Biochemist: The target is a DUF3718 domain-containing protein from Pseudomonadota, possibly just one domain of it: MVKIIGAALSLVFSIGAQASEFNWGELKRERIELELPLLTIQGSKGLLACAYVDVKTCEKTGEACAIVSGVKTHDDMLQRPVTQVSKAARQLGVETGMSGAQALHILR

The starting binder is an antibody Fv, with heavy (HC) and light (LC) chains each numbered sequentially: VH: EVQLVESGGDLVKPGGSLKLSCAASGFTFSKYAMSWVRQTPDKRLEWVATILSDSGFKYYPDSVKGRFTISRDNAKNTLYLQMSSLKSEDSAMYYCARMRLTDDNGSEYWGQGTLVTVSA VL: DIVMTQSPSSLTVTAGEKVTMSCTSSQSLDDILDGSLFLTWYQQKPGQPPKVLIYWASTRDSGVPDRFTGSGSGTDFTLTISSVQAEDLAVYYCQNNDPMAPTFGGGTKLELK

The two are predicted to dock like this:
């Protein structure tokens, strides 16, 4: 019965939705333990990285890179604003000032 | 020319609510992070809230967390601050500010402010 | 939160004098990875909103006269006005400008004798 199925989905959604987390999907997260963690999140179209990665290098390779700073975890990268964007990433629609999460949405 | 015009400041009683607005013009509003900063009667400046250009992330100090909500409508070029459970220490001039996050951004710019007075 | 401490709280000077005021942060404001210095100086004249003078510790905002100089790094920062003019009468604030948790100093009031 459609009514019963719809009610069950609504109840599960109400309970489960309050515990939502960022969906990493096929994003590839890497961490290298240095004095500060070297953090990258690679999507199919490009890279969100911490400031160990120089955007000028991405310009030379033609890669789509977006840079965030002040991050210690991949979760931090979601909420920090993008401060630098390579030309290739800008062509995909990544802009400075957007959240890392929004940049990943474009780059994934 | 860049303009930020705050409105909605008023006299309210403790426990009350207000919604402040900030009308933006003269720049591409949707490309800038925005903030609210207040100046209390003793001239102290206190940051109140930040919102990134995508509205997905909002940041607050502990003093207002849970009571204040920053929001934006990029289609209307308007920034908002919903304030609830107001206290006397929330009395201040509230400024809307356009933030500079990168060299590519234009200058940081502050509006003229709107006055909020919380008094019994 | 990063605590910003300004000194002195007020200065009274004669026009043409050199003025130096300090701002100290409870933690370093250097971004080690990209070399940024997250320190902004504001000027607030009576009846006006604050206006940016210096961002990233030492970069003058557009239209700011070159008599204003910001310097310092780490936890210790200085604003210098090389020859004070009457229009410089204001309160000066420093700020840790982290967009996610900015904090302000208490201000230095500059008065003319």
């Amino acid at each position: 019965m459609v009514k019963i199925i719809g009610a069950a989905l609504s109840l599960v959604f109400s309970i489960g939705a309050q515990a939502s987390e960022f969906n990493w999907g096929e994003l590839k997260r890497e961490r290298i333990e240095l004095e500060l963690p070297l953090l990258t999140i690679q999507g199919s179209k490009g890279l969100l990285a911490c400031a160990y990665v120089d955007v000028k290098t991405c310009e030379k390779t033609g890669e789509a890179c977006a840079i965030v700073s002040g991050v210690k975890t991949h979760d931090d990268m979601l909420q920090r604003p993008v401060t630098q964007v390579s030309k290739a990433a800008r062509q995909l629609g990544v802009e400075t000032g957007m959240s890392g999460a929004q940049a990943l949405h474009i780059l994934r | 020319e860049v303009q930020l015009v705050e409105s909605g400041g008023d006299l309210v009683k403790p426990g009350g609510s207000l919604k402040l607005s900030c009308a933006a013009s003269g720049f591409t509003f949707s490309k800038y992070a925005m903030s609210w900063v207040r100046q209390t009667p003793d001239k102290r400046l206190e940051w109140v809230a930040t919102i990134l250009s995508d509205s997905g992330f909002k940041y607050y100090p502990d003093s207002v967390k849970g009571r204040f909500t920053i929001s934006r409508d990029n289609a209307k070029n308007t920034l908002y601050l919903q304030m609830s459970s107001l206290k006397s220490e929330d009395s201040a001039m509230y400024y809307c500010a356009r933030m500079r996050l990168t060299d590519d951004n234009g200058s940081e710019y502050w509006g003229q402010g709107t006055l909020v007075t919380v008094s019994a | 939160d990063i605590v910003m401490t300004q000194s002195p709280s007020s200065l009274t000077v004669t026009a043409g004098e050199k003025v130096t005021m300090s701002c100290t942060s409870s933690q370093s404001l250097d971004d080690i990875l990209d070399g940024s210095l997250f320190l902004t100086w504001y000027q607030q004249k009576p009846g006006q909103p604050p206006k940016v003078l210096i961002y990233w510790a030492s970069t003058r905002d557009s239209g700011v006269p070159d008599r204003f100089t910001g310097s310092g790094s780490g936890t210790d920062f200085t604003l210098t006005i090389s020859s004070v003019q009457a229009e410089d009468l204001a309160v000066y604030y420093c700020q840790n400008n982290d967009p996610m948790a900015p904090t302000f100093g208490g201000g230095t009031k500059l008065e003319l004798k």

How does it sit?

Structural biologist: All structures and effects here come from computational prediction, with nothing measured in a lab. Residues without HC or LC are the target's. In CDR-H2, HC L52 rests on P81 and S99, HC S53 and HC D54 hydrogen-bond to the loop from G97 to S99, and HC F57 covers L78, Q79, S99 and A101. CDR-H3 reaches P81, T83, R90 and T96. LC D98 forms a salt bridge with R80, and LC L33 lies against L36, A51 and Y52.

Biochemist: What do HC S53->F and HC Y59->K do together in CDR-H2?

Structural biologist: They are predicted to weaken binding sharply. The serine and tyrosine hydrogen-bond to the backbones of G97 and Q79 respectively, but the mutant has no reliable placement. A bulky ring may crowd the G97 loop, though either substitution could be responsible.

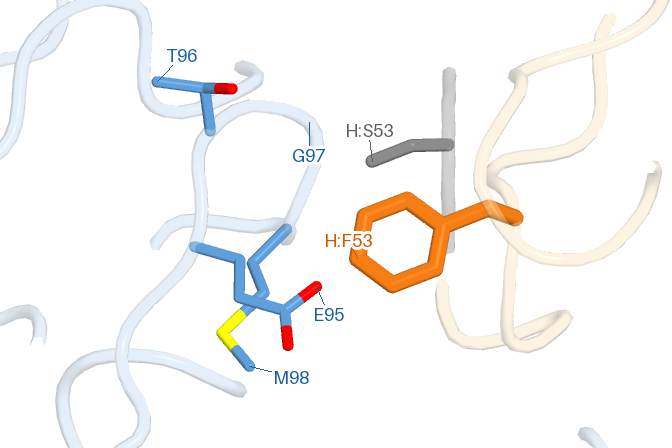
HC S53->F near target E95 to M98, with the old side chain gray, the new one orange and target residues blue. In every panel, a dashed line is a polar contact in that particular model; only those that persist from model to model count as bonds in the text.

Biochemist: And HC D54->L with LC M100->L, in CDR-L3?

Structural biologist: That mutant is a far poorer predicted binder, and its position is uncertain. Leucine cannot reproduce the aspartate's hydrogen bonds to S99, and may fit Q79 and R80 differently from the flexible methionine. The two effects can't be separated.

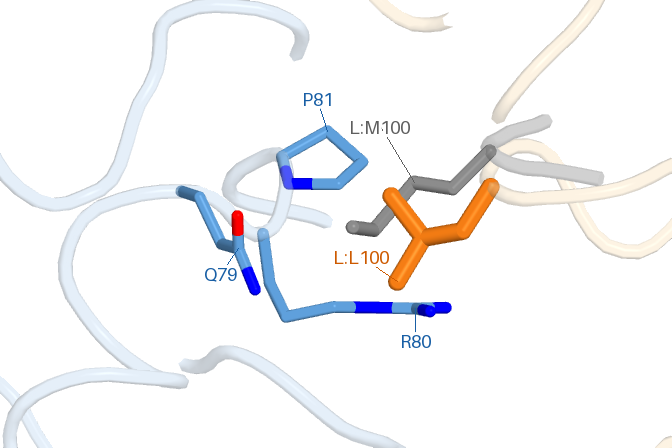
LC M100->L beside target Q79, R80 and P81, with the mutant overlaid on the earlier pose.

Biochemist: What about HC L52->A alone?

Structural biologist: Predicted binding weakens greatly, and no convincing arrangement emerges. Alanine is probably too short to fill the space leucine occupies against P81 and S99.

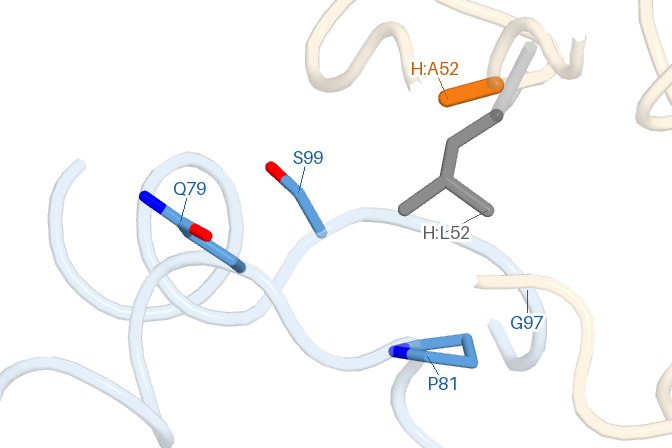
HC L52->A near target Q79, P81, G97 and S99.

Biochemist: How does HC A33->V, in CDR-H1, fare?

Structural biologist: It gives a better predicted binder and becomes the baseline. Alanine makes no consistent contact, whereas valine reaches G97, and HC S53 gains hydrogen bonds to the backbones of G97 and M98. Glycine leaves room for a close approach, so valine plausibly fills a small gap.

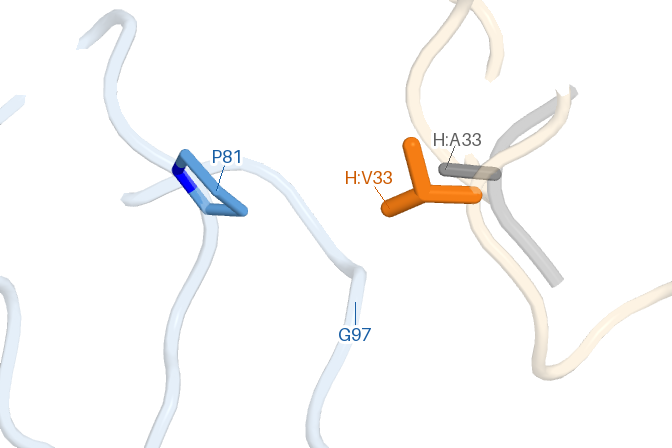
HC A33->V beside target P81 and G97.

Biochemist: And HC G56->L, in CDR-H2?

Structural biologist: This is predicted to strengthen binding, so it joins HC V33 in the baseline. Glycine has no lasting contact, while leucine leans on Q102, in a helix. The added surface may help, although the antibody also shifts.

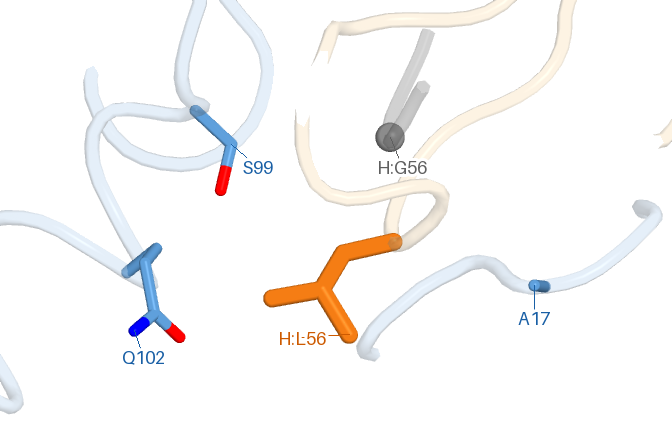
HC G56->L near target A17, S99 and Q102.

Biochemist: What happens with HC T102->Q in CDR-H3 and LC F38->E in CDR-L1?

Structural biologist: Predicted binding is about the same, and the baseline stays. The pose moves, but glutamine meets T83 as threonine does. The phenylalanine only grazes R80, and glutamate finds no stable partner despite that nearby positive charge.

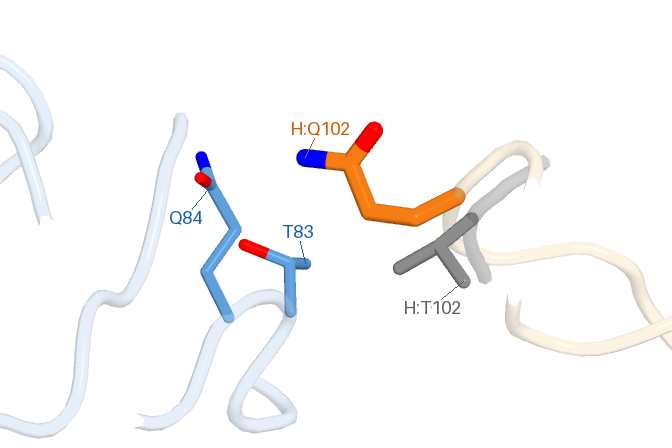
HC T102->Q beside target T83 and Q84.

Biochemist: And LC P99->L, in CDR-L3?

Structural biologist: It leaves predicted binding essentially unchanged and isn't kept. Proline brushes R80 and P81, and leucine, in a shifted pose, brushes only P81. Neither seems to contribute much.

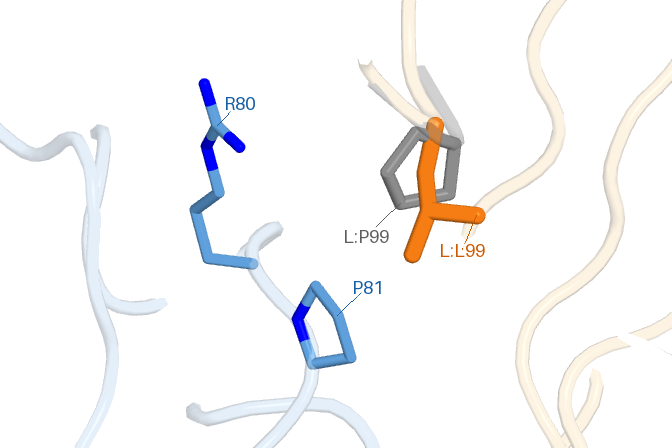
LC P99->L near target R80 and P81.

Biochemist: Suppose HC L52->R comes with LC D98->V?

Structural biologist: The pair is predicted to weaken binding severely, leaving no trustworthy pose. Arginine brings a long, charged side chain to leucine's spot on P81 and S99, and valine cannot form the salt bridge with R80. Either could do the damage.

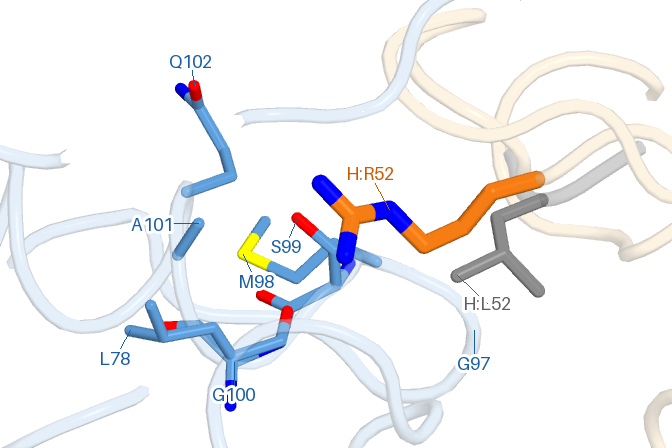
HC L52->R near target L78 and G97 to Q102, with the mutant overlaid on the earlier pose.

Biochemist: What does HC S53->Q do?

Structural biologist: It makes a poorer predicted binder. Glutamine still touches G97, but serine's hydrogen bonds to G97 and M98 disappear. The antibody moves, and new contacts, including a salt bridge from HC K31 to E95, don't compensate. A short hydroxyl side chain seems to suit this close approach to the backbone.

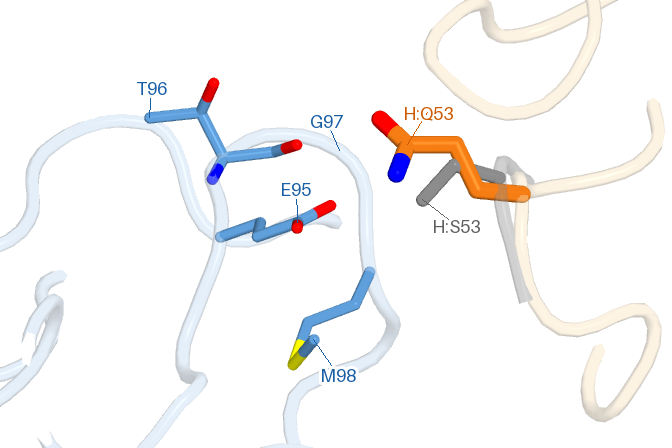
HC S53->Q beside target E95, T96, G97 and M98.

Biochemist: And HC D54->E?

Structural biologist: Binding is predicted to weaken dramatically. Aspartate hydrogen-bonds to the side chain and backbone of S99 and touches M98 and Q102. Glutamate retains only Q102, and the shifted antibody loses contacts at HC K31 and HC L56. With the charge unchanged, the extra methylene probably spoils the hydrogen-bond geometry.

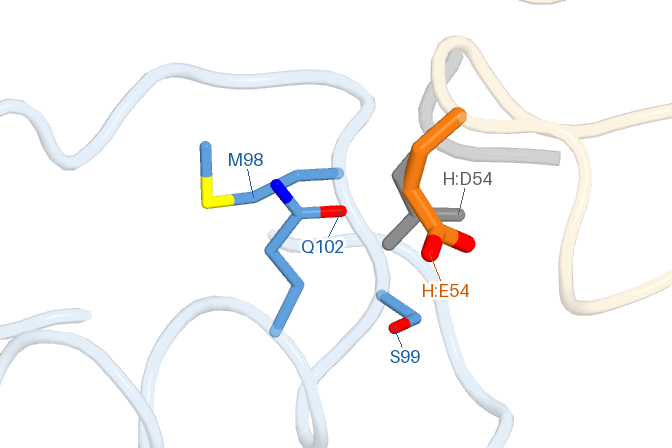
HC D54->E beside target M98, S99 and Q102.

Biochemist: How about HC S53->R with HC D54->G?

Structural biologist: The result is a much poorer predicted binder that can't be placed with confidence. Both side chains that hydrogen-bond to the G97 to S99 loop are replaced, which likely undoes that grip, though their shares are unknown.

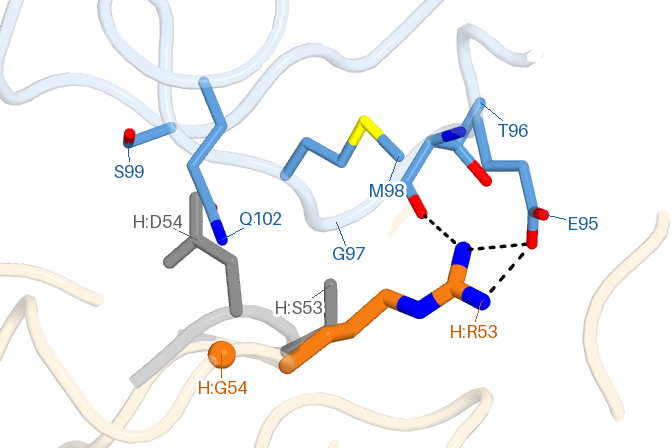
HC S53->R and HC D54->G near target E95 to S99 and Q102.

Biochemist: And HC K31->Q, in CDR-H1?

Structural biologist: There is no appreciable change in predicted binding, so lysine stays. Both residues lie against E95, despite a shift in pose, suggesting that the positive charge matters little here.

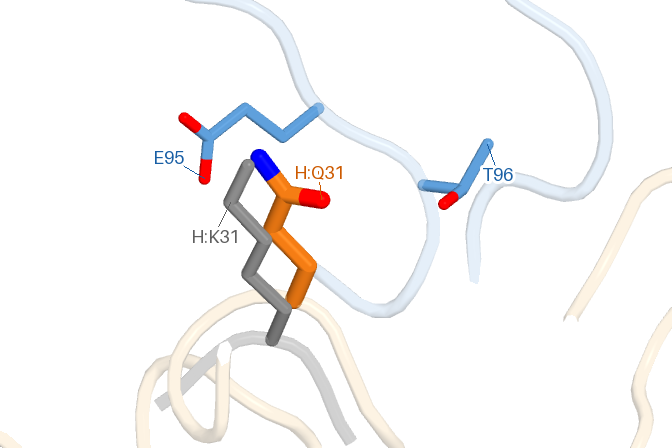
HC K31->Q beside target E95 and T96.

Biochemist: What comes of HC F57->R?

Structural biologist: That substitution is predicted to weaken binding. The ring spans Q18, L78, Q79, S99 and A101, while arginine keeps only Q79 and S99. The antibody repositions, and HC L56 leaves Q102. Nonpolar L78 and A101 presumably suit a flat hydrophobic ring better than a charged chain.

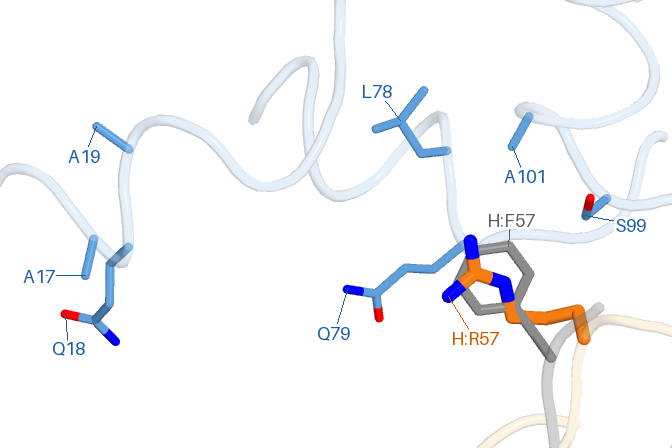
HC F57->R near target Q18, L78, Q79, S99 and A101.

Biochemist: And HC Y59->R with LC L33->V, in CDR-L1?

Structural biologist: Predicted binding holds about level, and neither is adopted. Arginine hydrogen-bonds to Q79 in place of tyrosine's bond to its backbone. The shorter valine loses L36 but keeps A51 and Y52, and LC M100 gains P81. Both positions may be tolerant, or the effects may cancel.

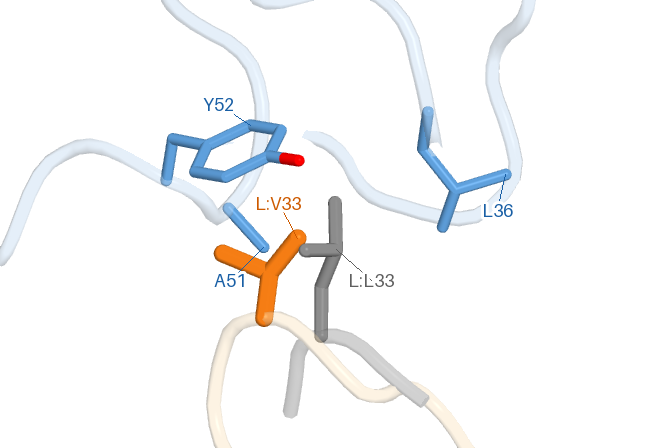
LC L33->V beside target L36, A51 and Y52.

Biochemist: What about LC D31->Q, in the same loop?

Structural biologist: The predicted effect is negligible, so the baseline stands. Aspartate by now only skims S69 and G70, and glutamine has no regular contact after the pose shifts. There seems little to lose here.

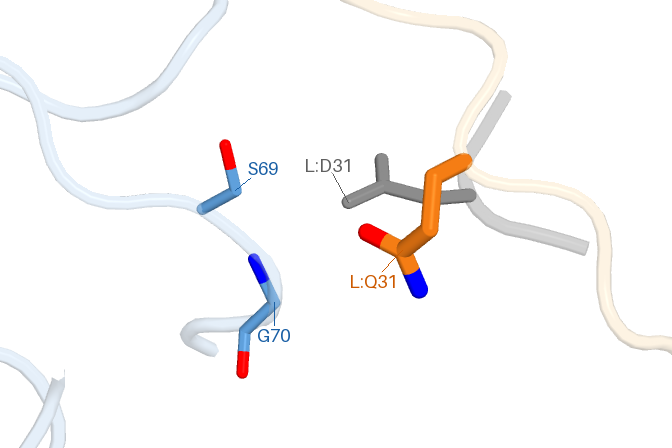
LC D31->Q near target S69 and G70.

Biochemist: And HC T102->S with LC D31->M?

Structural biologist: This mutant is a better predicted binder, and both substitutions are kept. Where threonine rests against T83, serine hydrogen-bonds to its backbone, and HC L101 also reaches T83 as the antibody shifts. Methionine trades faint contacts with S69 and G70 for equally faint ones with L36 and K72. Losing threonine's methyl may let the hydroxyl approach the strand, but neither substitution is tested alone.

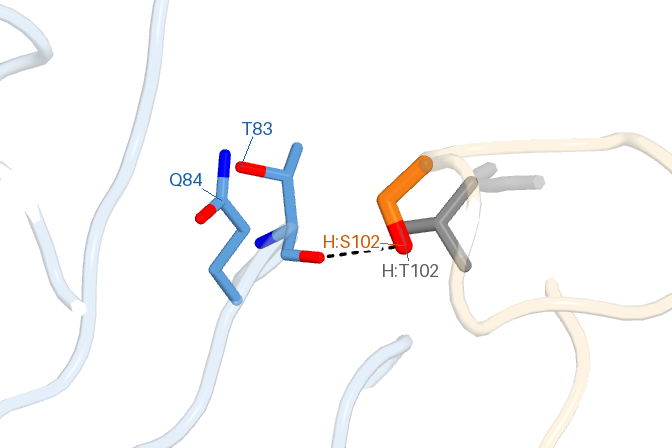
HC T102->S beside target T83 and Q84.

Biochemist: Which design comes out best overall?

Structural biologist: The one carrying HC A33->V, HC G56->L, HC T102->S and LC D31->M, a far better predicted binder than the start, with a confidently modelled interface: VH: EVQLVESGGDLVKPGGSLKLSCAASGFTFSKYVMSWVRQTPDKRLEWVATILSDSLFKYYPDSVKGRFTISRDNAKNTLYLQMSSLKSEDSAMYYCARMRLSDDNGSEYWGQGTLVTVSA VL: DIVMTQSPSSLTVTAGEKVTMSCTSSQSLDMILDGSLFLTWYQQKPGQPPKVLIYWASTRDSGVPDRFTGSGSGTDFTLTISSVQAEDLAVYYCQNNDPMAPTFGGGTKLELK

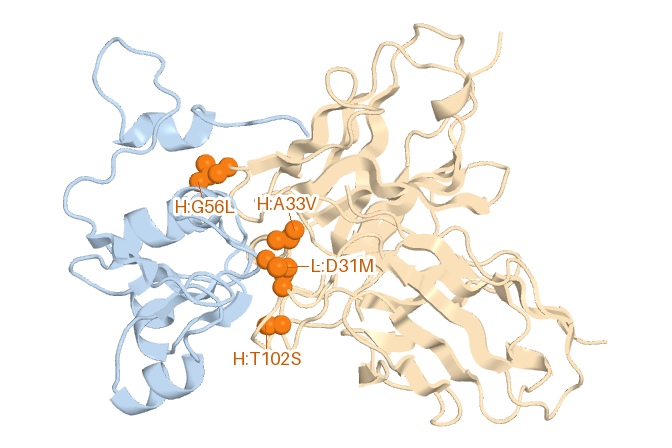
The final complex, with the target pale blue, the binder pale orange and side chains that differ from the start as orange spheres.

Biochemist: So what does this target want from a binder?

Structural biologist: The predictions favor a close fit to the G97 to S99 loop and the patch from L78 to P81, mainly through CDR-H2. That means a short hydroxyl at HC 53, aspartate at HC 54, leucine at HC 52 against P81, and an aromatic ring at HC 57 over L78 and A101. Valine at HC 33 adds packing on G97. Leucine at HC 56 is favored too, though its Q102 contact doesn't persist in the final model, leaving the reason uncertain.

Serine at HC 102 and methionine at LC 31 are supported only as a pair, and the salt bridge from LC D98 to R80 persists without being tested alone. HC 31, LC 31 and LC 99 appear to allow some variation. The predictions argue against shrinking HC L52, lengthening HC S53 or HC D54 even with the charge preserved, and replacing the HC F57 ring with a charged side chain.